Substitutions in a minibinder against a bacterial YbaK domain protein

The target was a bacterial YbaK/aminoacyl-tRNA synthetase-associated domain-containing protein: MQSSHPPIVSTTTERIMSLLDSAGVPYRCIEHPVVRTSEEAARVRGTPLEIGGKSLLFKIGKKSDFCLFVVSAALRTDNRPMRRFLGVQKLRFARREELLSHTGLEPGCVPPFGAPIFDLPLYVDERLAAGEEIAFTAADHRMSIRMKMADYLTVANPTGVFAFSRA

The starting design was an 84-residue minibinder: MIIAELLVDEELGILFQFDDDRNTLIVKAGYDGQFNDEEDYPVDSEEELREAFLFALLGFYDYEEDEAEEIFEEFLEKYRRGRR

Computed backbone of the complex, before any changes:
Amino acid sequence: MQSSHPPIVSTTTERIMSLLDSAGVPYRCIEHPVVRTSEEAARVRGTPLEIGGKSLLFKIGKKSDFCLFVVSAALRTDNRPMRRFLGVQKLRFARREELLSHTGLEPGCVPPFGAPIFDLPLYVDERLAAGEEIAFTAADHRMSIRMKMADYLTVANPTGVFAFSRA
Amino acid sequence: MIIAELLVDEELGILFQFDDDRNTLIVKAGYDGQFNDEEDYPVDSEEELREAFLFALLGFYDYEEDEAEEIFEEFLEKYRRGRR
């Protein structure tokens, strides 16, 4: 007899909120229409583009090693300082299927977390980390979270924070 | 001024551009025309252009060297036309 109920599985969004709740940090949830770009997200959130955190998945070398880099929505990553910091010669932007495999998500809604949300090393750009707040899409194109940067860095506990952004 | 441009791998989006003002190969990556990653390679010759192009492209491990060189030849034609 096949069960007529799907198993109950916490969504990634629910797991993020549970993580933040467990840490006792304040955050604001912002429900909004579907957004797919950083500019749309900033508009519907009512936040400066600069505090938006973009999570970008990269493949390291030839093995199936991946990591997340978080950069301000107003900037982009500069590959050279990233390779230099990691001590690698090859570092490339992940393909869509690799992103789906590692996160279960589409581009545009990947939240800026490593463990325990994703089993991935997490790096945060120094310019973003120097700000007072971060806003990000919380694994759902219709849901954003806004919180203090200090609280985010504590909860996310990135593998590293260094300068890797460019205009 | 961008004088040559080639989009490789339409789904992932690997965009190669040559900026004649800076003598620089620009390599961008991103989904759906949103290029969130970039690296610049200043070059002083066609040989250096080839080396930079192939280094960047071979980082996408689905490409063999022969395939990458064919893609480079397509870009090189655009570059030469733009340099005239």

The site was rich in basic residues. The binder's fourth strand paired with the backbone of target T77 and N79, and its E38, E39 and D40 formed salt bridges among target R76, R83 and R166. Binder L12, A29 and Y31 gathered around target F93, while the end of the binder's first helix lay against target R92.

All structures and outcomes here were computed, and none was measured at the bench. Each step altered the running best, which at first was the starting design.

We begin with G30N/E38W/E39Y. The binder bearing these substitutions was predicted to underperform the running best by far. Binder G30 had only brushed target F93, but E38 had formed salt bridges with target R76 and R166, and E39 with target R83. The variant could not be placed reliably. Trading two acids for bulky aromatics probably suited those arginines poorly, although the three changes cannot be separated.

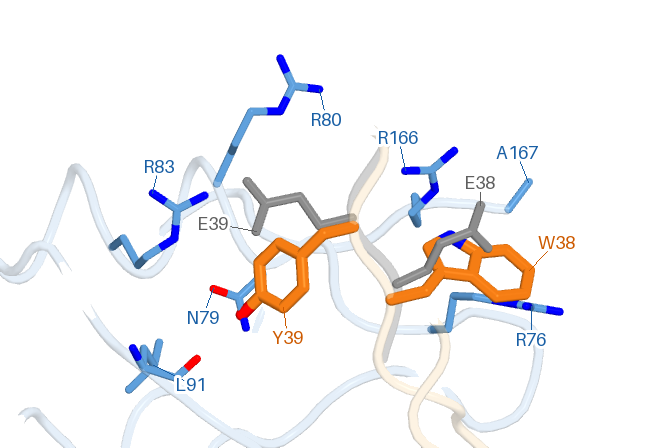
E38W and E39Y, laid onto the earlier pose near target R76, R80, R83 and R166, with old side chains gray, new ones orange and target residues blue. These views use one predicted model apiece and draw its polar contacts as dashes; the text counts only contacts that most of the models share.

With E11A/D40E/F55Q, the complex was expected to be far less stable. Binder D40 had paired with target R166, while E11 and F55 had only grazed target R96 and Q89, respectively. No dependable pose emerged, so there were no new contacts to explain the loss.

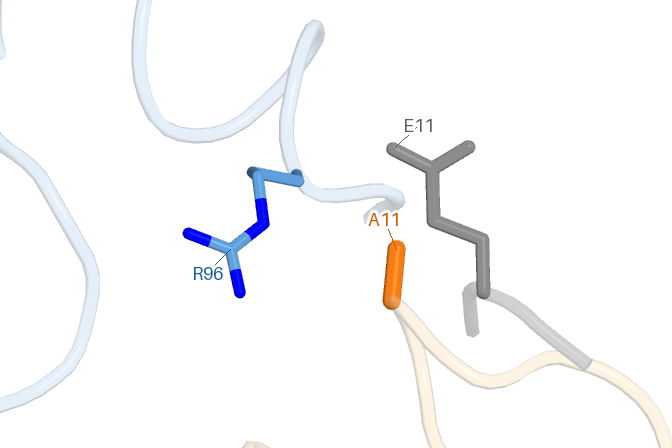
E11A beside target R96.

The A29S/G59S variant was predicted to bind far less avidly than the running best, again with an uncertain placement. Binder A29 had rested against target F93, and G59 had skimmed target K90 and R92. A hydroxyl may have been unwelcome beside the aromatic ring, or a side chain awkward at the glycine.

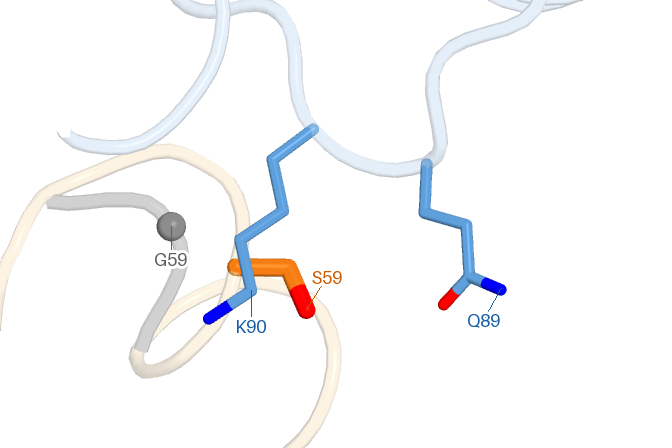
G59S, laid onto the earlier pose near target Q89 and K90.

The binder bearing F35Q/E38N/E39D underperformed the running best in the prediction. Binder Q35 gained a backbone hydrogen bond to target R76, and D39 kept the salt bridge to target R83. However, binder N38 lost both of the glutamate's salt bridges and its backbone pairing with target T77 and N79, which was plausibly the main cost.

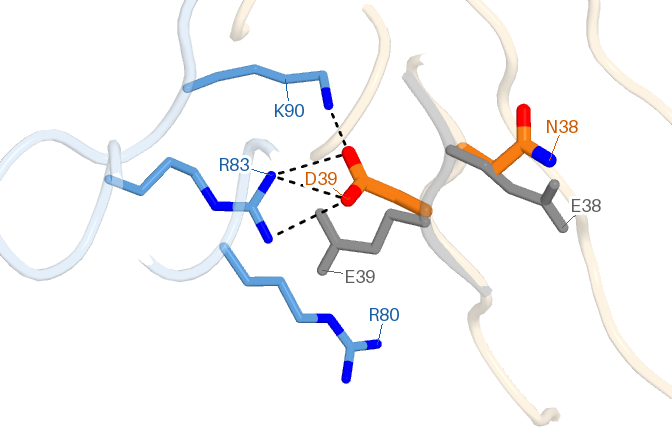
E38N and E39D near target R80, R83 and K90, with the old binder laid onto the new pose.

Once the binder acquired Q34Y/L58Y/F60N, the modelled complex was far more stable. Binder Y34 lay against target T37 as the glutamine had, and Y58 found no lasting partner. In the first helix, binder position 60 exchanged packing against target R92 for a hydrogen bond to the backbone of target L91. A small amide may have suited that strand better than a ring, though no substitution was tested alone. All three were carried forward.

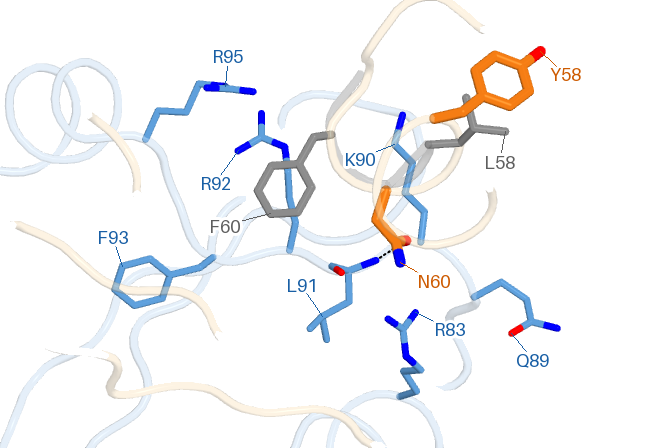
F60N and L58Y near target K90, L91 and R92.

The Y61S variant was predicted to bind more avidly than the running best. In the loop after the binder's first helix, the tyrosine had touched target R92 and hydrogen-bonded to target F93 and R95. The serine instead bonded through its backbone to target K90. Elsewhere, binder E11 gained a salt bridge to target R95, while Y31 lost some packing. Removing the ring perhaps let the interface resettle, and Y61S was kept.

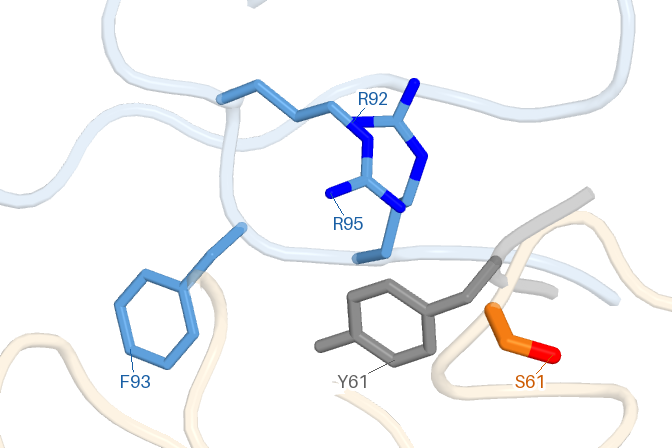
Y61S near target R92, F93 and R95.

The binder bearing F35L/D37E/G59H fell far short of the running best in the prediction. Binder L35 lost the backbone bond to target R76, E37 reached target R166 but let go of N79, and H59 leaned on target R83 and Q89. Binder N36 also lost its hydrogen bond to target K54. The new contacts apparently could not repay the disturbance around the fourth strand.

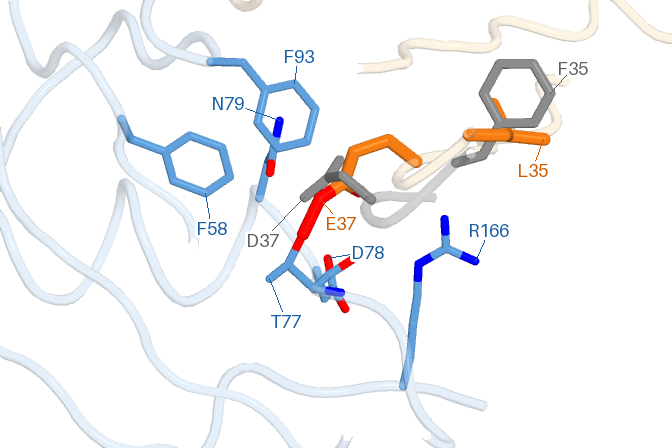
D37E and F35L near target T77, N79, F93 and R166.

With G82A, the complex was expected to be about as stable as before. This position in the binder's second helix had no persistent contact with the target as either residue, which probably explained the indifference. The glycine stayed.

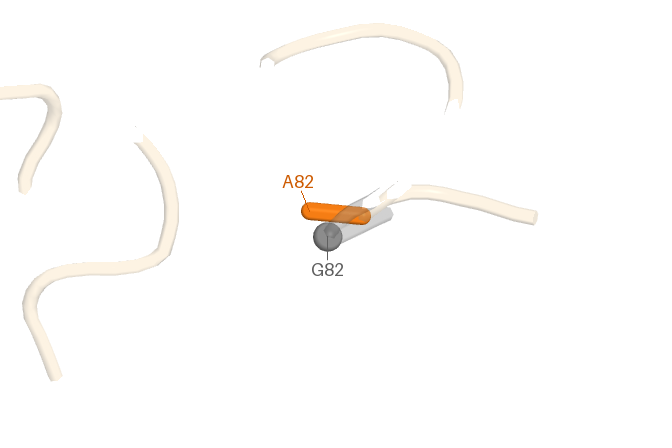
G82A, with no target residue close enough to draw.

The F35A/N36S variant was predicted to bind less avidly than the running best. Binder A35 touched target F93 instead of bonding to R76. Binder S36 kept the backbone pairing with target T77 but lost the asparagine's contacts with target K54 and L56, perhaps because serine was too short. The binder's salt bridges from E38 to target R166 and from E39 to target R83 also disappeared.

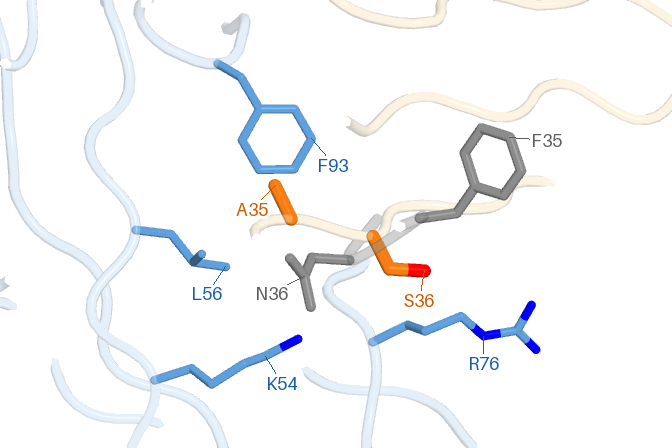
N36S and F35A near target K54, L56, R76 and F93.

The binder bearing E11I/A29L/D40E was computed to underperform the running best by a wide margin, and it had no trustworthy pose. Isoleucine could not replace binder E11's salt bridge to target R95. Leucine may have crowded target F93, and the longer acid at binder position 40 may have fitted target R166 poorly. Any of these could have contributed.

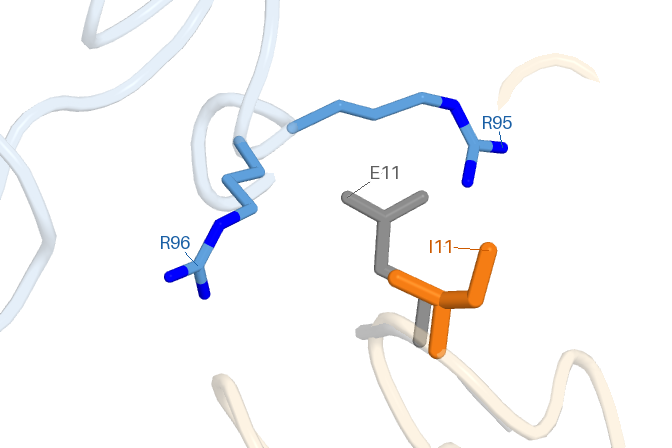
E11I beside target R95 and R96.

When the binder acquired E39R/Y58R, the modelled complex became far less stable. Binder E39 had paired with target R83, whereas R39 put a positive charge beside target R80 and R83. Binder R58 retained little of the tyrosine's contact with target Q89 and K90. The pose shifted, and binder L12 and A29 came away from target F93. Charge repulsion was a likely cause.

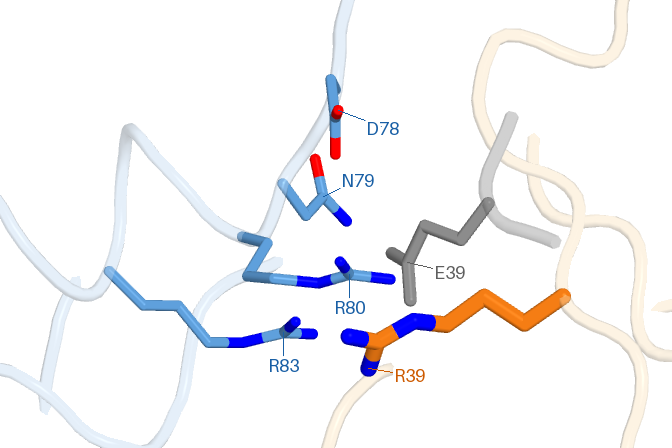
E39R near target D78, N79, R80 and R83.

The variant with F35A alone was predicted to bind less avidly than the running best. Binder position 35 again exchanged its backbone bond to target R76 for contact with target F93. Binder N36, although unchanged, lost its hold on target K54. The phenylalanine may therefore have helped position its neighbour in this design, and the earlier loss with F35A/N36S need not have come from the serine.

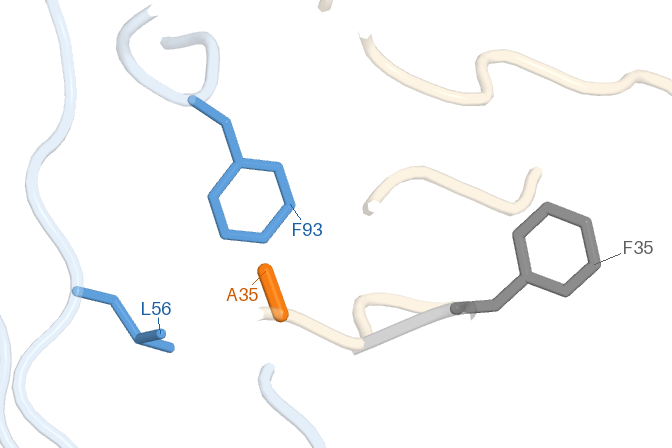
F35A near target L56 and F93, with the old binder laid onto the new pose.

The binder bearing F35A/D37M outperformed the running best in the prediction. This time binder A35 kept the backbone bond to target R76. Binder M37 gave up the aspartate's hydrogen bonds to target T77 and N79 but still nestled against N79 and F93. Because F35A alone had hurt, the gain pointed to methionine, at least alongside A35. Its flexible, nonpolar side chain plausibly suited target F93 better than a carboxylate did. Both substitutions were carried forward.

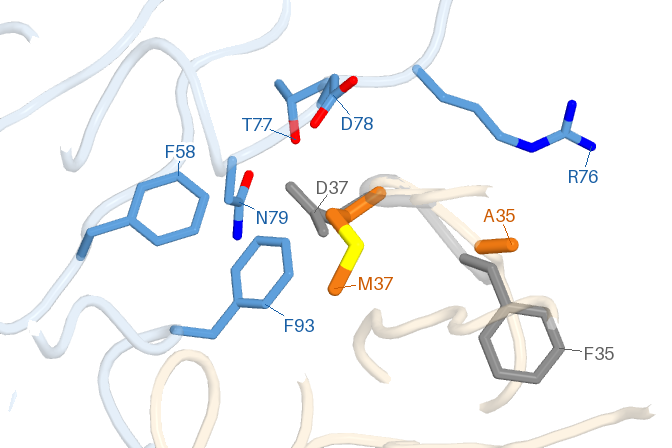
D37M and F35A near target R76, T77, N79 and F93.

With Y58I/Y63F, the complex was expected to remain about as stable. Both binder positions kept their backbone hydrogen bonds to target K90, although position 58 lost its packing there. Bonds made by the main chain can survive a change of side chain, which may explain the tolerance. Neither substitution was adopted.

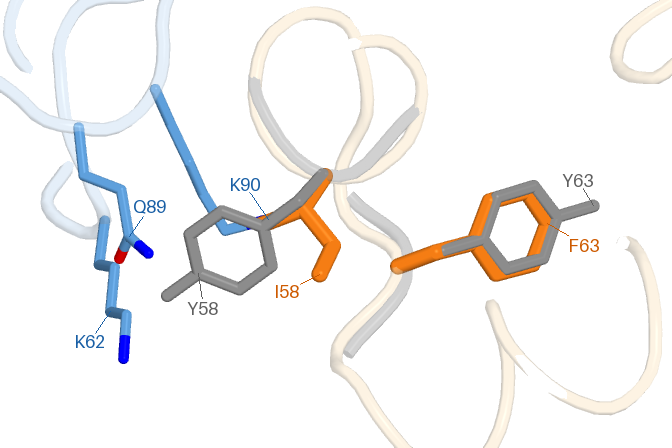
Y58I and Y63F near target K62, Q89 and K90.

The Y31R/E39G/E64R variant was predicted to bind far less avidly than the running best. Binder Y31 had bonded to the backbone of target A94 and lain against target R96 and P107, whereas the arginine merely grazed R96. Binder G39 lost the salt bridge to target R83, and R64 lost the one to target K62. Each change made the binder more positive, probably a poor match for this site.

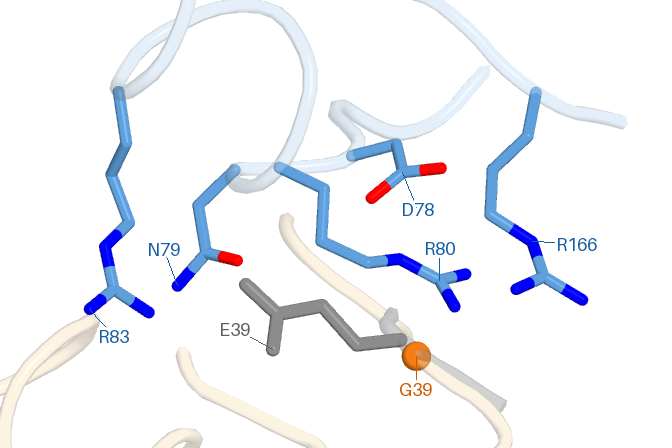
E39G near target N79, R80, R83 and R166.

The binder bearing Y31P/E39I was computed to underperform the running best by far. Binder P31 touched target F93 but lost the tyrosine's contacts, and neighbouring D32 lost its salt bridge to target R96. Binder I39 lay against target D78 and R80 but had no charge to offer R83. Nonpolar contact seemed a poor replacement, though the blame could not be divided.

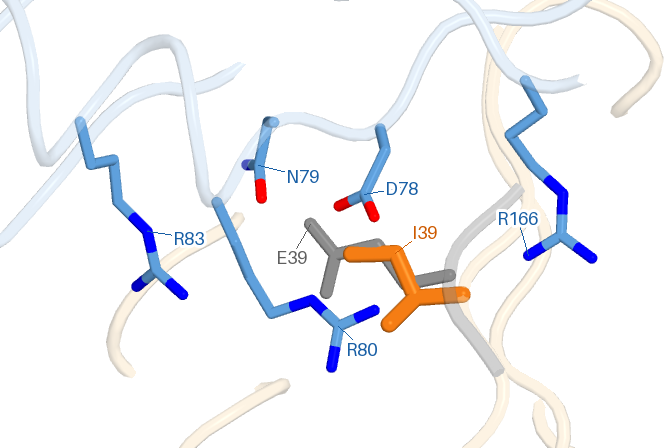
E39I near target D78, R80 and R83.

Once the binder acquired N36D/G59I, the modelled complex was far less stable. Binder D36 added a salt bridge to target K54, I59 rested against target R83, and both kept their backbone pairing, so the local contacts did not explain the result. Losses elsewhere, including binder D32's salt bridge to target R96, suggested that the binder had been nudged, perhaps by the bulk replacing glycine.

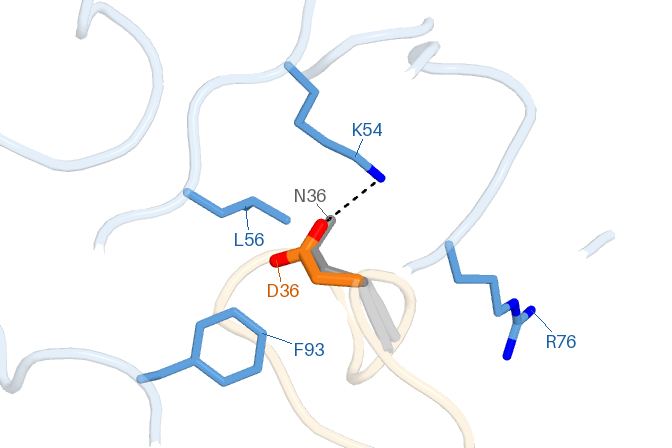
N36D near target K54, L56, R76 and F93.

The A29L/E64R variant was predicted to bind far less avidly than the running best. Binder L29 still touched target F93, but nearby binder Y31 lost its contacts with target A94, R96 and P107, as though the larger side chain had displaced the loop. Binder R64 also gave up the salt bridge to target K62, so either substitution could have been responsible.

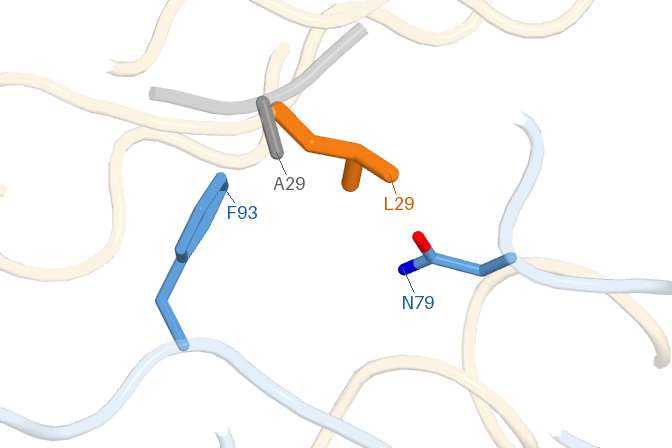
A29L beside target N79 and F93.

The best design overall thus carried Q34Y/F35A/D37M/L58Y/F60N/Y61S. It had a confidently modelled interface and was predicted to bind far better than the starting design.

Its sequence was: MIIAELLVDEELGILFQFDDDRNTLIVKAGYDGYANMEEDYPVDSEEELREAFLFALYGNSDYEEDEAEEIFEEFLEKYRRGRR

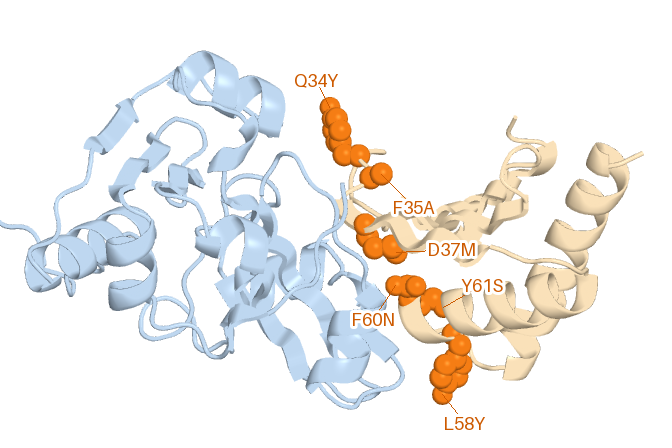
The whole final complex, with the target pale blue, the binder pale orange and side chains that differ from the start as orange spheres.

So what did this target want? The predictions favored an acidic binder whose fourth strand paired with the backbone of target T77. Along that strand, they favored N36 against target K54 and L56, methionine at 37 against target F93 when accompanied by A35, and acids at 38 to 40 facing target R76, R83 and R166. Binder D9, E11, D32, D62 and E64 met further basic residues around the site.

The favored design also kept a small alanine at binder position 29 beside target F93 and a tyrosine at 31 reaching target A94. Around the end of its first helix, it had glycine at 59 and small polar residues at 60 and 61, with main-chain bonds to target K90 and L91.

The predictions disfavored variants that added arginine, removed the acids at binder positions 38 and 39, replaced Y31, or enlarged A29 or G59, although those lessons all came from combined substitutions. Even a new salt bridge was no assurance of better predicted binding when established contacts were lost elsewhere.